A leucine lay at the heart of the site, displayed on a strand of an ACT domain-containing protein from Pseudonocardia. It offered a binder both a hydrophobic side chain to cover and a backbone available for hydrogen bonding. The binder was an antibody Fv, with heavy-chain and light-chain variable domains. All structures and outcomes described here were computed predictions, and none came from an experiment.

Target sequence: MSITADRPTTFSFPTTSGGPADIAARMPRRHTVVTGDGIDGVMQLATALQTCGRTLREFSVDVREGVAYSSVTCTMSMTPAEADEFESRMLALPGVLAVDPY

Starting design: VH: EVQLVESGGGLVQPGGSLRLSCAASGFYFQLFALNWVRQAPGKGLEWVGEIRSQLQGSTTHYAESVKGRFTISRDDSKNSLYLQMNSLKTEDTAVYYCARLFNPHMIIRKELTPDDPWGQGTTVTVSS VL: DIVMTQTPLSLSVTPGQPASISCKSSQSLLYSNGKTLLNWVLQKPGQSPQRLIYEVSNRDSGVPDRFSGSGSGTDFTLKISRVEAEDVGVYYCMQNLRPPTFGQGTKLEIK

Folding the sequences together gives this model.
């Protein structure tokens, strides 16, 4: 996996929209984001989460020797629309392989 | 190149046991559920069971015809899938394939999911 | 379990002519992500199965554009616009909700 300079250094998480789907449920939502860039990918994800402007309720990292991926697990309060946007934005980052929305 | 290769087939008497292996290469094995599918001589394809990714708890599910007799496991450090078959019956005679059979249990980057591989198969014959 | 029913079970086609295979499921194959989890799999003589089409209509890489899939809900069709000799084999529809199940297969032969 490449660790080139085209990785984003900041990430903004969208604020609450006012649509009917957003009324449904704002609740803690856990995601695991999987990167193939090892520790460099983990640091990219941590930086993105640090700058998103929302409180992280949980944050953990799993870096595994001998396998092709590492992961960051985080929990934030989100509506379904915000979760969809988060998932899309994470998958747009270079080196992100997968997102598990639990 | 994405590849799955089965091994461990052979001739076994009814009531016996056999362990099949499937070696994977060319894709991020750890991200995917893996499946066993079998084909009895002259018959169609029959799903045997699955094991989900370690991120999703490596949970297993089985066809009713094999539940309690077959056990699926995986070793992500060796990119390997296993099928332990116990209490074998003559109706278990088949070619056994490992296959990815991609299912969106988690959201995987689209570029990583094409070509959904099948192995070449390994033959299990259960007879006296 | 979701029952997959294919028709016909056998098909004999003159080269260059079209072929069509129907697949019906016992319930909707629409998954919660908005995708319909219907695949087509080909097993050529002496070979292992290989996926041709996923999510109703998407061709896998290397699959010629004479193959097309269509359908929705419970009714699905695989069409081959002009059958060639290399197309012989058994075609299976497959659903990938849990647990995966296969149709009975359609054997395609050349006249």

Residues were numbered sequentially along each chain, without an antibody numbering scheme. The leucine was target Leu97, and the starting design approached it with heavy-chain CDR-H1 and CDR-H3, while CDR-H2 reached target Thr32, Arg64 and Tyr69. Each trial began from the best design so far, called the reference, and was compared with it.

## Trial 1: Positions 108, 109 and 112

The first trial changed heavy-chain isoleucine 108 to methionine, arginine 109 to leucine and leucine 112 to aspartate, all in CDR-H3. Ile108 had rested on target Ala98, and Leu112 on target Leu97. Arg109 had hydrogen-bonded to the backbone of target Leu91, Leu93 and Val96, while lying against Leu97 and pairing with it backbone to backbone. Together, the changes made predicted binding weaker.

The pose shifted. Heavy-chain Met108 took up the place by target Glu87, Leu91 and Val99, and heavy-chain Ile107 moved toward Ala98 and Asp100. Leu109 only grazed the target, and Asp112 kept no lasting contact. A leucine side chain cannot donate hydrogen bonds, which plausibly contributed, although no change was tested separately.

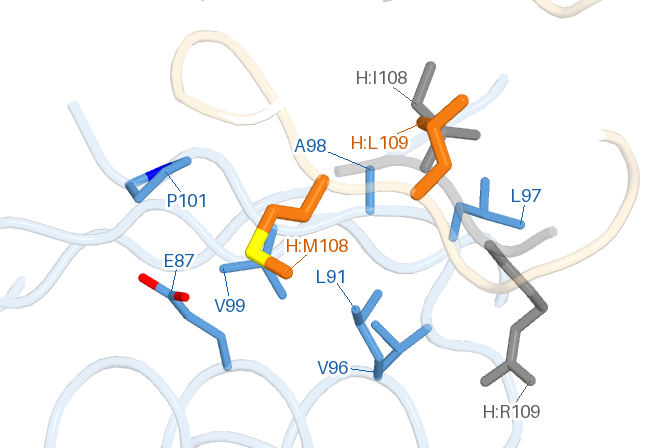
Heavy-chain arginine 109 to leucine and isoleucine 108 to methionine, with old side chains gray, new ones orange, and target residues including Leu91, Leu97 and Val99 blue. The close-ups each come from a single predicted structure, whose polar contacts are dashed; some don't hold up in repeat predictions, and the text doesn't count them.

## Trial 2: Position 31

Heavy-chain leucine 31, which touched target Leu97 from CDR-H1, was changed to phenylalanine. With the ring in place, predicted binding was far weaker than for the reference.

The variant could not be placed reliably on the target, so its contacts were unknown. The larger, more rigid side chain may have fitted poorly among its unchanged neighbours.

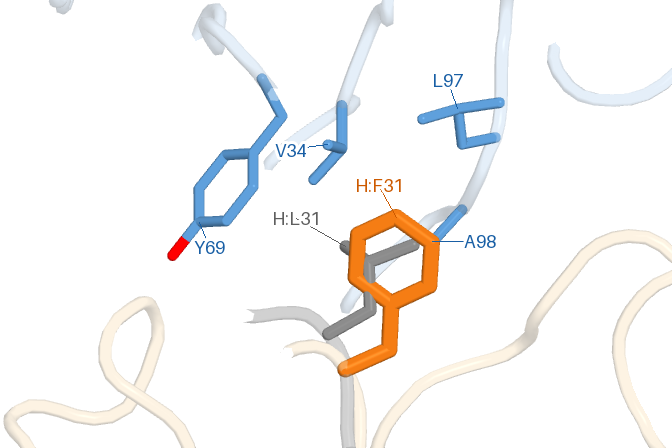
Heavy-chain leucine 31 to phenylalanine, with target Val34, Tyr69, Leu97 and Ala98.

## Trial 3: Positions 28, 31 and 55

This trial changed heavy-chain tyrosine 28 to phenylalanine, leucine 31 to phenylalanine and, in CDR-H2, leucine 55 to tryptophan. On the target, Tyr28 had covered Ala68 and Leu97, Leu31 had met Leu97, and Leu55 had met Thr32 and Tyr69. With these changes, the binder was predicted to underperform the reference.

The new aromatic side chains all gathered on target Tyr69. Phe31 and Trp55 also reached target Val34, and heavy-chain Gln56 gained a hydrogen bond to target Asp100. Phe31 still touched Leu97, so a ring could be accommodated there in this setting. Phe28 left its former partners, a possible cost that could not be separated from the other changes.

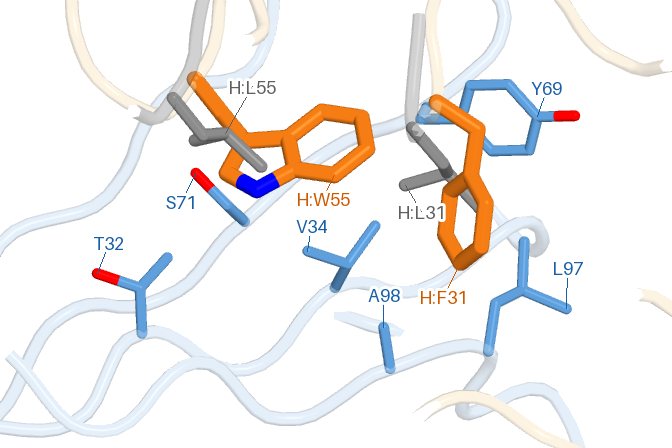
Heavy-chain leucine 55 to tryptophan and leucine 31 to phenylalanine, near target Thr32, Val34, Tyr69 and Leu97.

## Trial 4: Positions 106, 107 and 109

Heavy-chain methionine 106 was changed to lysine, isoleucine 107 to valine and arginine 109 to tryptophan. Met106 had lain across target Ala98 and Asp100. Ile107 had touched target Glu87, Leu91 and Pro101 and paired with the backbone of Val99, while Arg109 had held the loop preceding Leu97. The combination made predicted binding much weaker.

No dependable pose emerged. Tryptophan cannot reproduce arginine's fan of hydrogen-bond donors, a likely liability, though the added charge at 106 or the shorter side chain at 107 could also have mattered.

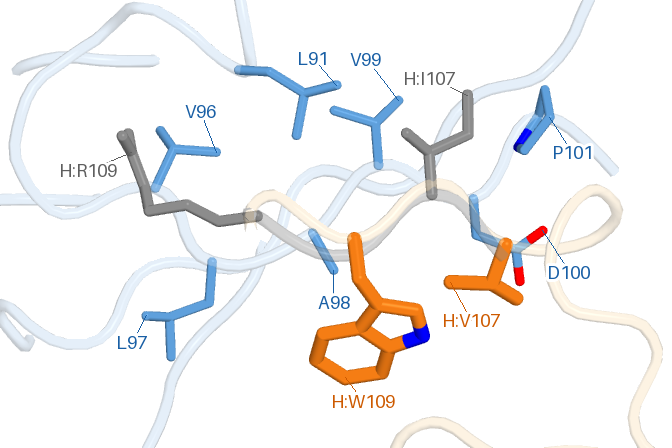
Heavy-chain arginine 109 to tryptophan and isoleucine 107 to valine, with target Leu91 and the stretch from Val96 to Pro101.

## Trial 5: Position 107

Heavy-chain isoleucine 107, seated against target Pro101 and the helix bearing Glu87 and Leu91, was changed to leucine. With leucine in place, computed binding was about the same as for the reference, and the change was not kept.

Leu107 touched target Glu87, Val99 and Pro101 and preserved the backbone hydrogen bond with Val99. This patch apparently accepted either branching pattern in a hydrophobic side chain of that size.

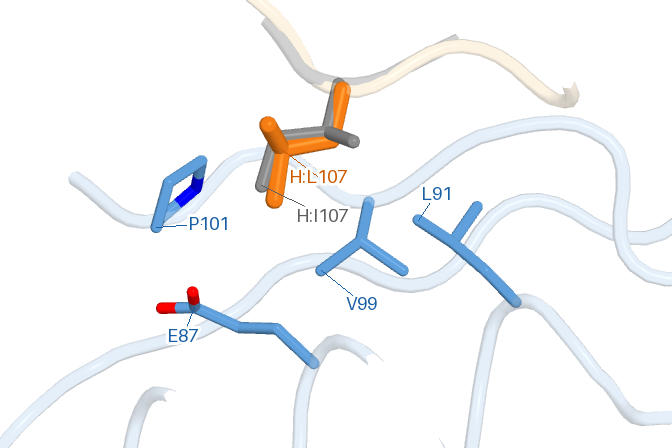
Heavy-chain isoleucine 107 to leucine, among target Glu87, Leu91, Val99 and Pro101.

## Trial 6: Position 106

Heavy-chain methionine 106, which spanned target Ala98 and Asp100, was changed to isoleucine. The resulting binder was predicted to outperform the reference, and replaced it.

Ile106 rested on target Asp100, and heavy-chain Leu55 gained contact with target Val34. Side chains branched at the beta carbon favor an extended backbone, so isoleucine may have steadied CDR-H3 alongside the target strand.

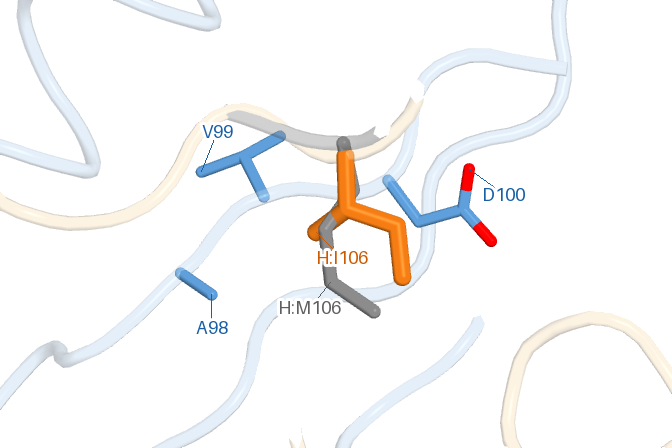
Heavy-chain methionine 106 to isoleucine, beside target Ala98, Val99 and Asp100.

## Trial 7: Positions 102, 106 and 109

The changes were heavy-chain phenylalanine 102 to glutamate, isoleucine 106 to valine and arginine 109 to glycine. Phe102 had made no persistent target contact, Ile106 had touched target Asp100, and Arg109 had engaged target Leu97 and the backbone before it. These changes made predicted binding far weaker.

The modelled complex was too uncertain to interpret. Glycine removed the arginine side chain entirely and probably loosened the loop. That reading agreed with the earlier replacements of Arg109, but each had come with other changes.

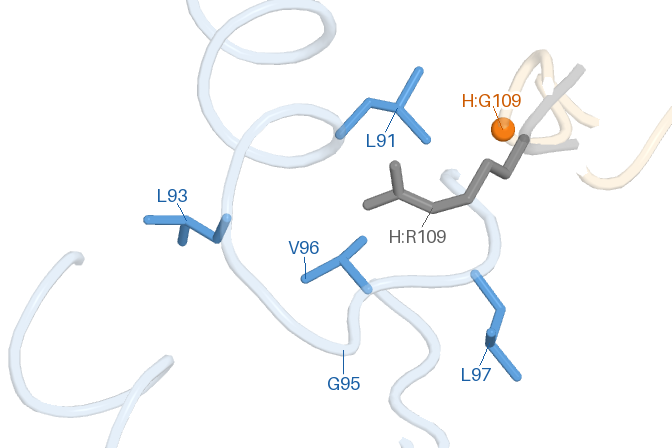
Heavy-chain arginine 109 to glycine, with target Leu91, Leu93, Gly95, Val96 and Leu97.

## Trial 8: Positions 106, 107 and 110

Heavy-chain isoleucine 106 was changed to valine, isoleucine 107 to lysine and lysine 110 to proline. Ile106 had met target Asp100, Ile107 had met target Glu87, Leu91 and Pro101, and Lys110 had lacked a steady partner. With these changes in place, binding was expected to be weaker than for the reference.

Lys107 formed salt bridges with target Asp84 and Glu87 and retained the backbone bond to Val99. Val106 still touched Asp100, and Pro110 remained unengaged. Exposed salt bridges often barely repay the cost of shedding water, and proline may have strained the loop, but the contacts did not identify the cause.

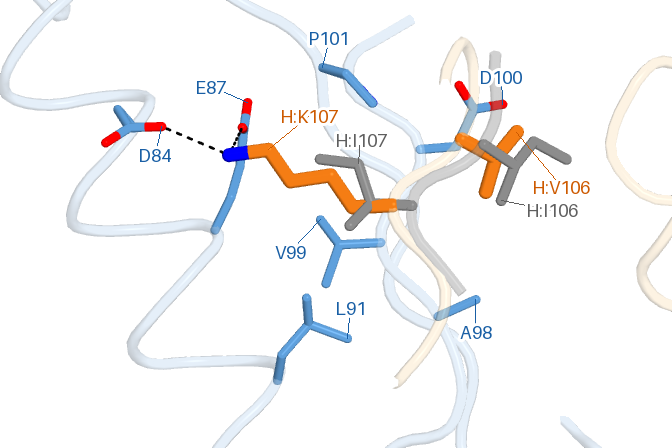
Heavy-chain isoleucine 107 to lysine and isoleucine 106 to valine, near target Asp84, Glu87, Leu91 and Asp100.

## Trial 9: Position 28

Heavy-chain tyrosine 28, lying over target Ala68 and Leu97, was changed to serine. With serine there, the binder was predicted to underperform the reference.

Ser28 touched target Tyr69 and hydrogen-bonded to it, but reached neither Ala68 nor Leu97. The new polar bond seemingly did not compensate for the lost nonpolar cover.

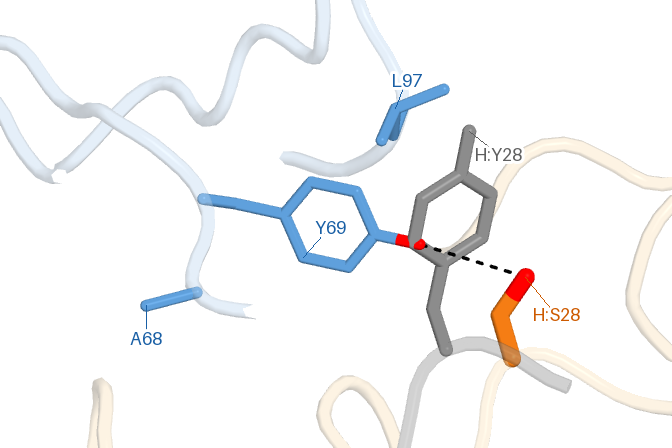
Heavy-chain tyrosine 28 to serine, with target Ala68, Tyr69 and Leu97.

## Trial 10: Positions 28, 102 and 107

This trial changed heavy-chain tyrosine 28 to methionine, phenylalanine 102 to glutamine and isoleucine 107 to leucine. Tyr28 had covered target Ala68 and Leu97, Phe102 had lacked a stable contact, and Ile107 had adjoined target Glu87, Leu91 and Pro101. The changes made predicted binding stronger, and all three were carried forward.

Met28 kept both of tyrosine's partners, as phenylalanine and serine had not. Leu107 lay against target Glu87, Leu91 and Val99 with its backbone bond intact, while Gln102 found no regular partner. Leucine alone had been neutral in an earlier reference, which hinted at a contribution from position 28 or 102 without establishing either.

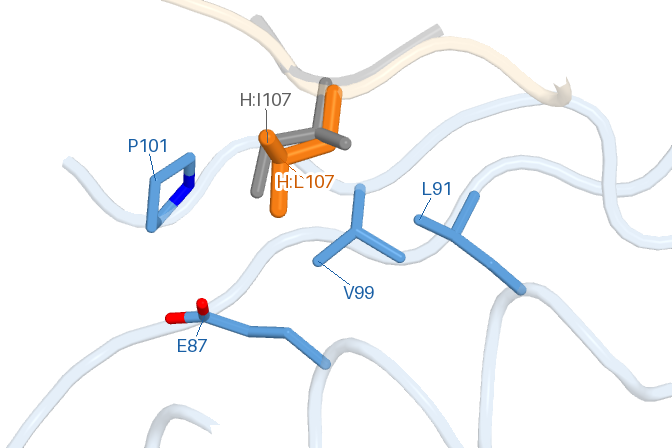
Heavy-chain isoleucine 107 to leucine, beside target Glu87, Leu91, Val99 and Pro101.

## Trial 11: Position 111

Heavy-chain glutamate 111, a CDR-H3 residue without sustained target contact, was changed to aspartate. With the shorter acid in place, modelled binding was about the same as for the reference, which was retained.

Asp111 was likewise unengaged, yet heavy-chain Arg109 lost its hydrogen bonds to the backbone of target Leu91 and Leu93. The arginine's full network therefore appeared not to be essential.

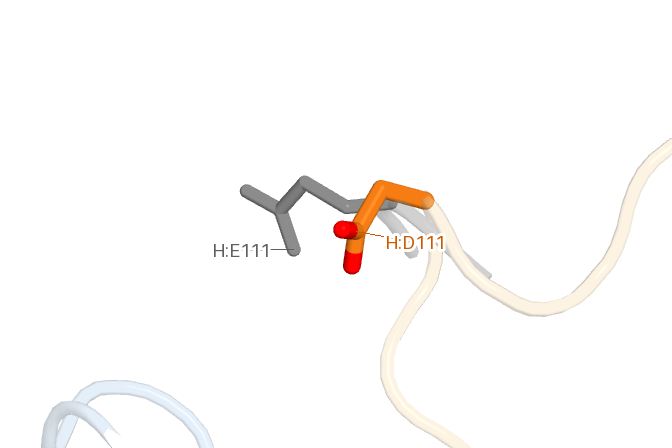
Heavy-chain glutamate 111 to aspartate, with no target residue near enough to draw.

## Trial 12: Position 116

Heavy-chain aspartate 116, at the end of CDR-H3 and with no lasting hold on the target, was changed to glutamate. This binder was predicted to outperform the reference and took its place.

Glu116 made no steady target contact either, so the contacts did not explain the gain. An indirect effect on the loop's shape was one possibility.

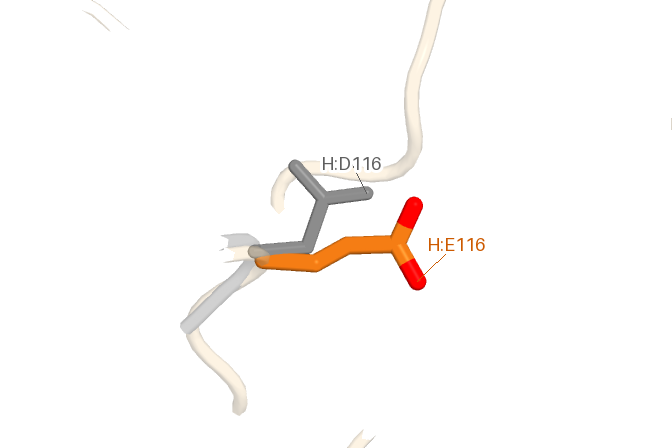
Heavy-chain aspartate 116 to glutamate, too far from the target for any of its residues to appear.

## Trial 13: Positions 30, 112 and 116

Heavy-chain glutamine 30 was changed to arginine, leucine 112 to isoleucine and glutamate 116 back to aspartate. Gln30 had leaned on target Tyr69 and Leu112 on target Leu97, while Glu116 had stood apart. The changes made predicted binding far weaker.

No trustworthy pose was obtained. The reversion presumably surrendered the previous gain, and a long, charged side chain near Tyr69 or altered branching against Leu97 may have added to the loss.

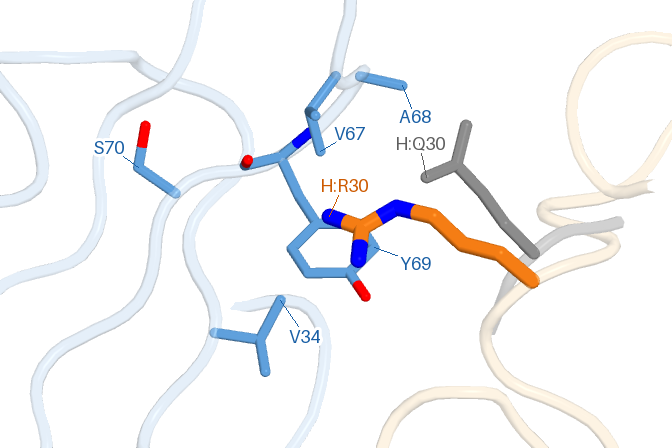
Heavy-chain glutamine 30 to arginine, with the variant laid onto the earlier design's pose, near target Val34, Val67, Ala68 and Tyr69.

## Trial 14: Position 56

Heavy-chain glutamine 56, which only brushed target Asp100 from CDR-H2, was changed to methionine. With methionine in place, computed binding was much weaker than for the reference.

Met56 settled on target Val34 and Asp100, and heavy-chain Arg52 gained a salt bridge with Asp100. However, heavy-chain Met28 lost target Leu97, and heavy-chain Ile106 lost target Ala98 and Asp100. The new CDR-H2 contacts seemed to come at the expense of more valuable packing along the target strand.

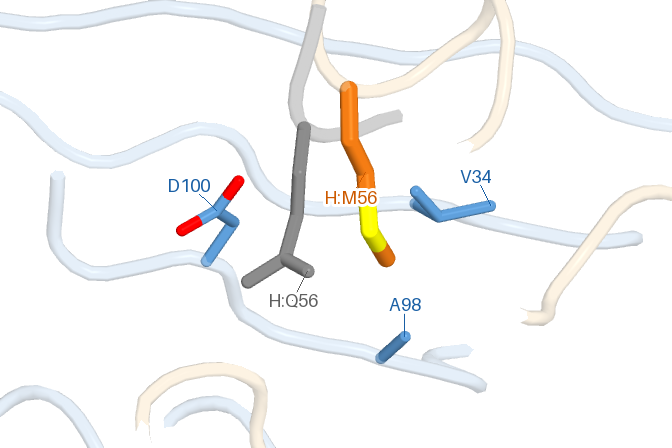
Heavy-chain glutamine 56 to methionine, with the old binder laid onto the new pose, beside target Val34, Ala98 and Asp100.

## The resulting design

The best design was that of trial 12, predicted to bind far better than the start. It carried heavy-chain tyrosine 28 to methionine, phenylalanine 102 to glutamine, methionine 106 to isoleucine, isoleucine 107 to leucine and aspartate 116 to glutamate. The light-chain sequence was unchanged.

Final design: VH: EVQLVESGGGLVQPGGSLRLSCAASGFMFQLFALNWVRQAPGKGLEWVGEIRSQLQGSTTHYAESVKGRFTISRDDSKNSLYLQMNSLKTEDTAVYYCARLQNPHILIRKELTPDEPWGQGTTVTVSS VL: DIVMTQTPLSLSVTPGQPASISCKSSQSLLYSNGKTLLNWVLQKPGQSPQRLIYEVSNRDSGVPDRFSGSGSGTDFTLKISRVEAEDVGVYYCMQNLRPPTFGQGTKLEIK

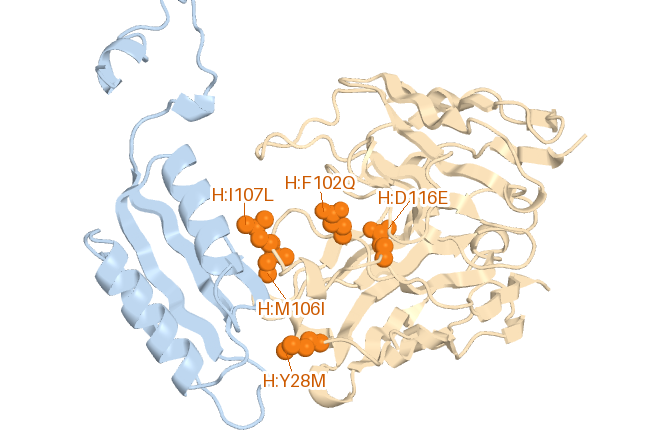
The whole final complex, with the target pale blue, the binder pale orange and side chains differing from the start as orange spheres.

In this confidently modelled interface, CDR-H3 paired with the backbone of target Leu97 and Val99. Along that strand, the predictions favored heavy-chain isoleucine at 106 over target Ala98 and Asp100, leucine or isoleucine at 107 against the target helix, and arginine at 109 to donate hydrogen bonds to the target backbone. They also favored nonpolar cover for target Leu97 from heavy-chain Met28, Leu31 and Leu112, flanked by heavy-chain Gln30 on target Tyr69 and heavy-chain Leu55 on target Val34. Away from the interface, glutamate was preferred to aspartate at heavy-chain 116.

The predictions disfavored heavy-chain serine at 28, phenylalanine at 31 and methionine at 56, as well as every combination that replaced Arg109 or Leu112 or put lysine at 107. Above all, they favored keeping Leu97 covered and its strand engaged over adding salt bridges or hydrogen bonds at the margins.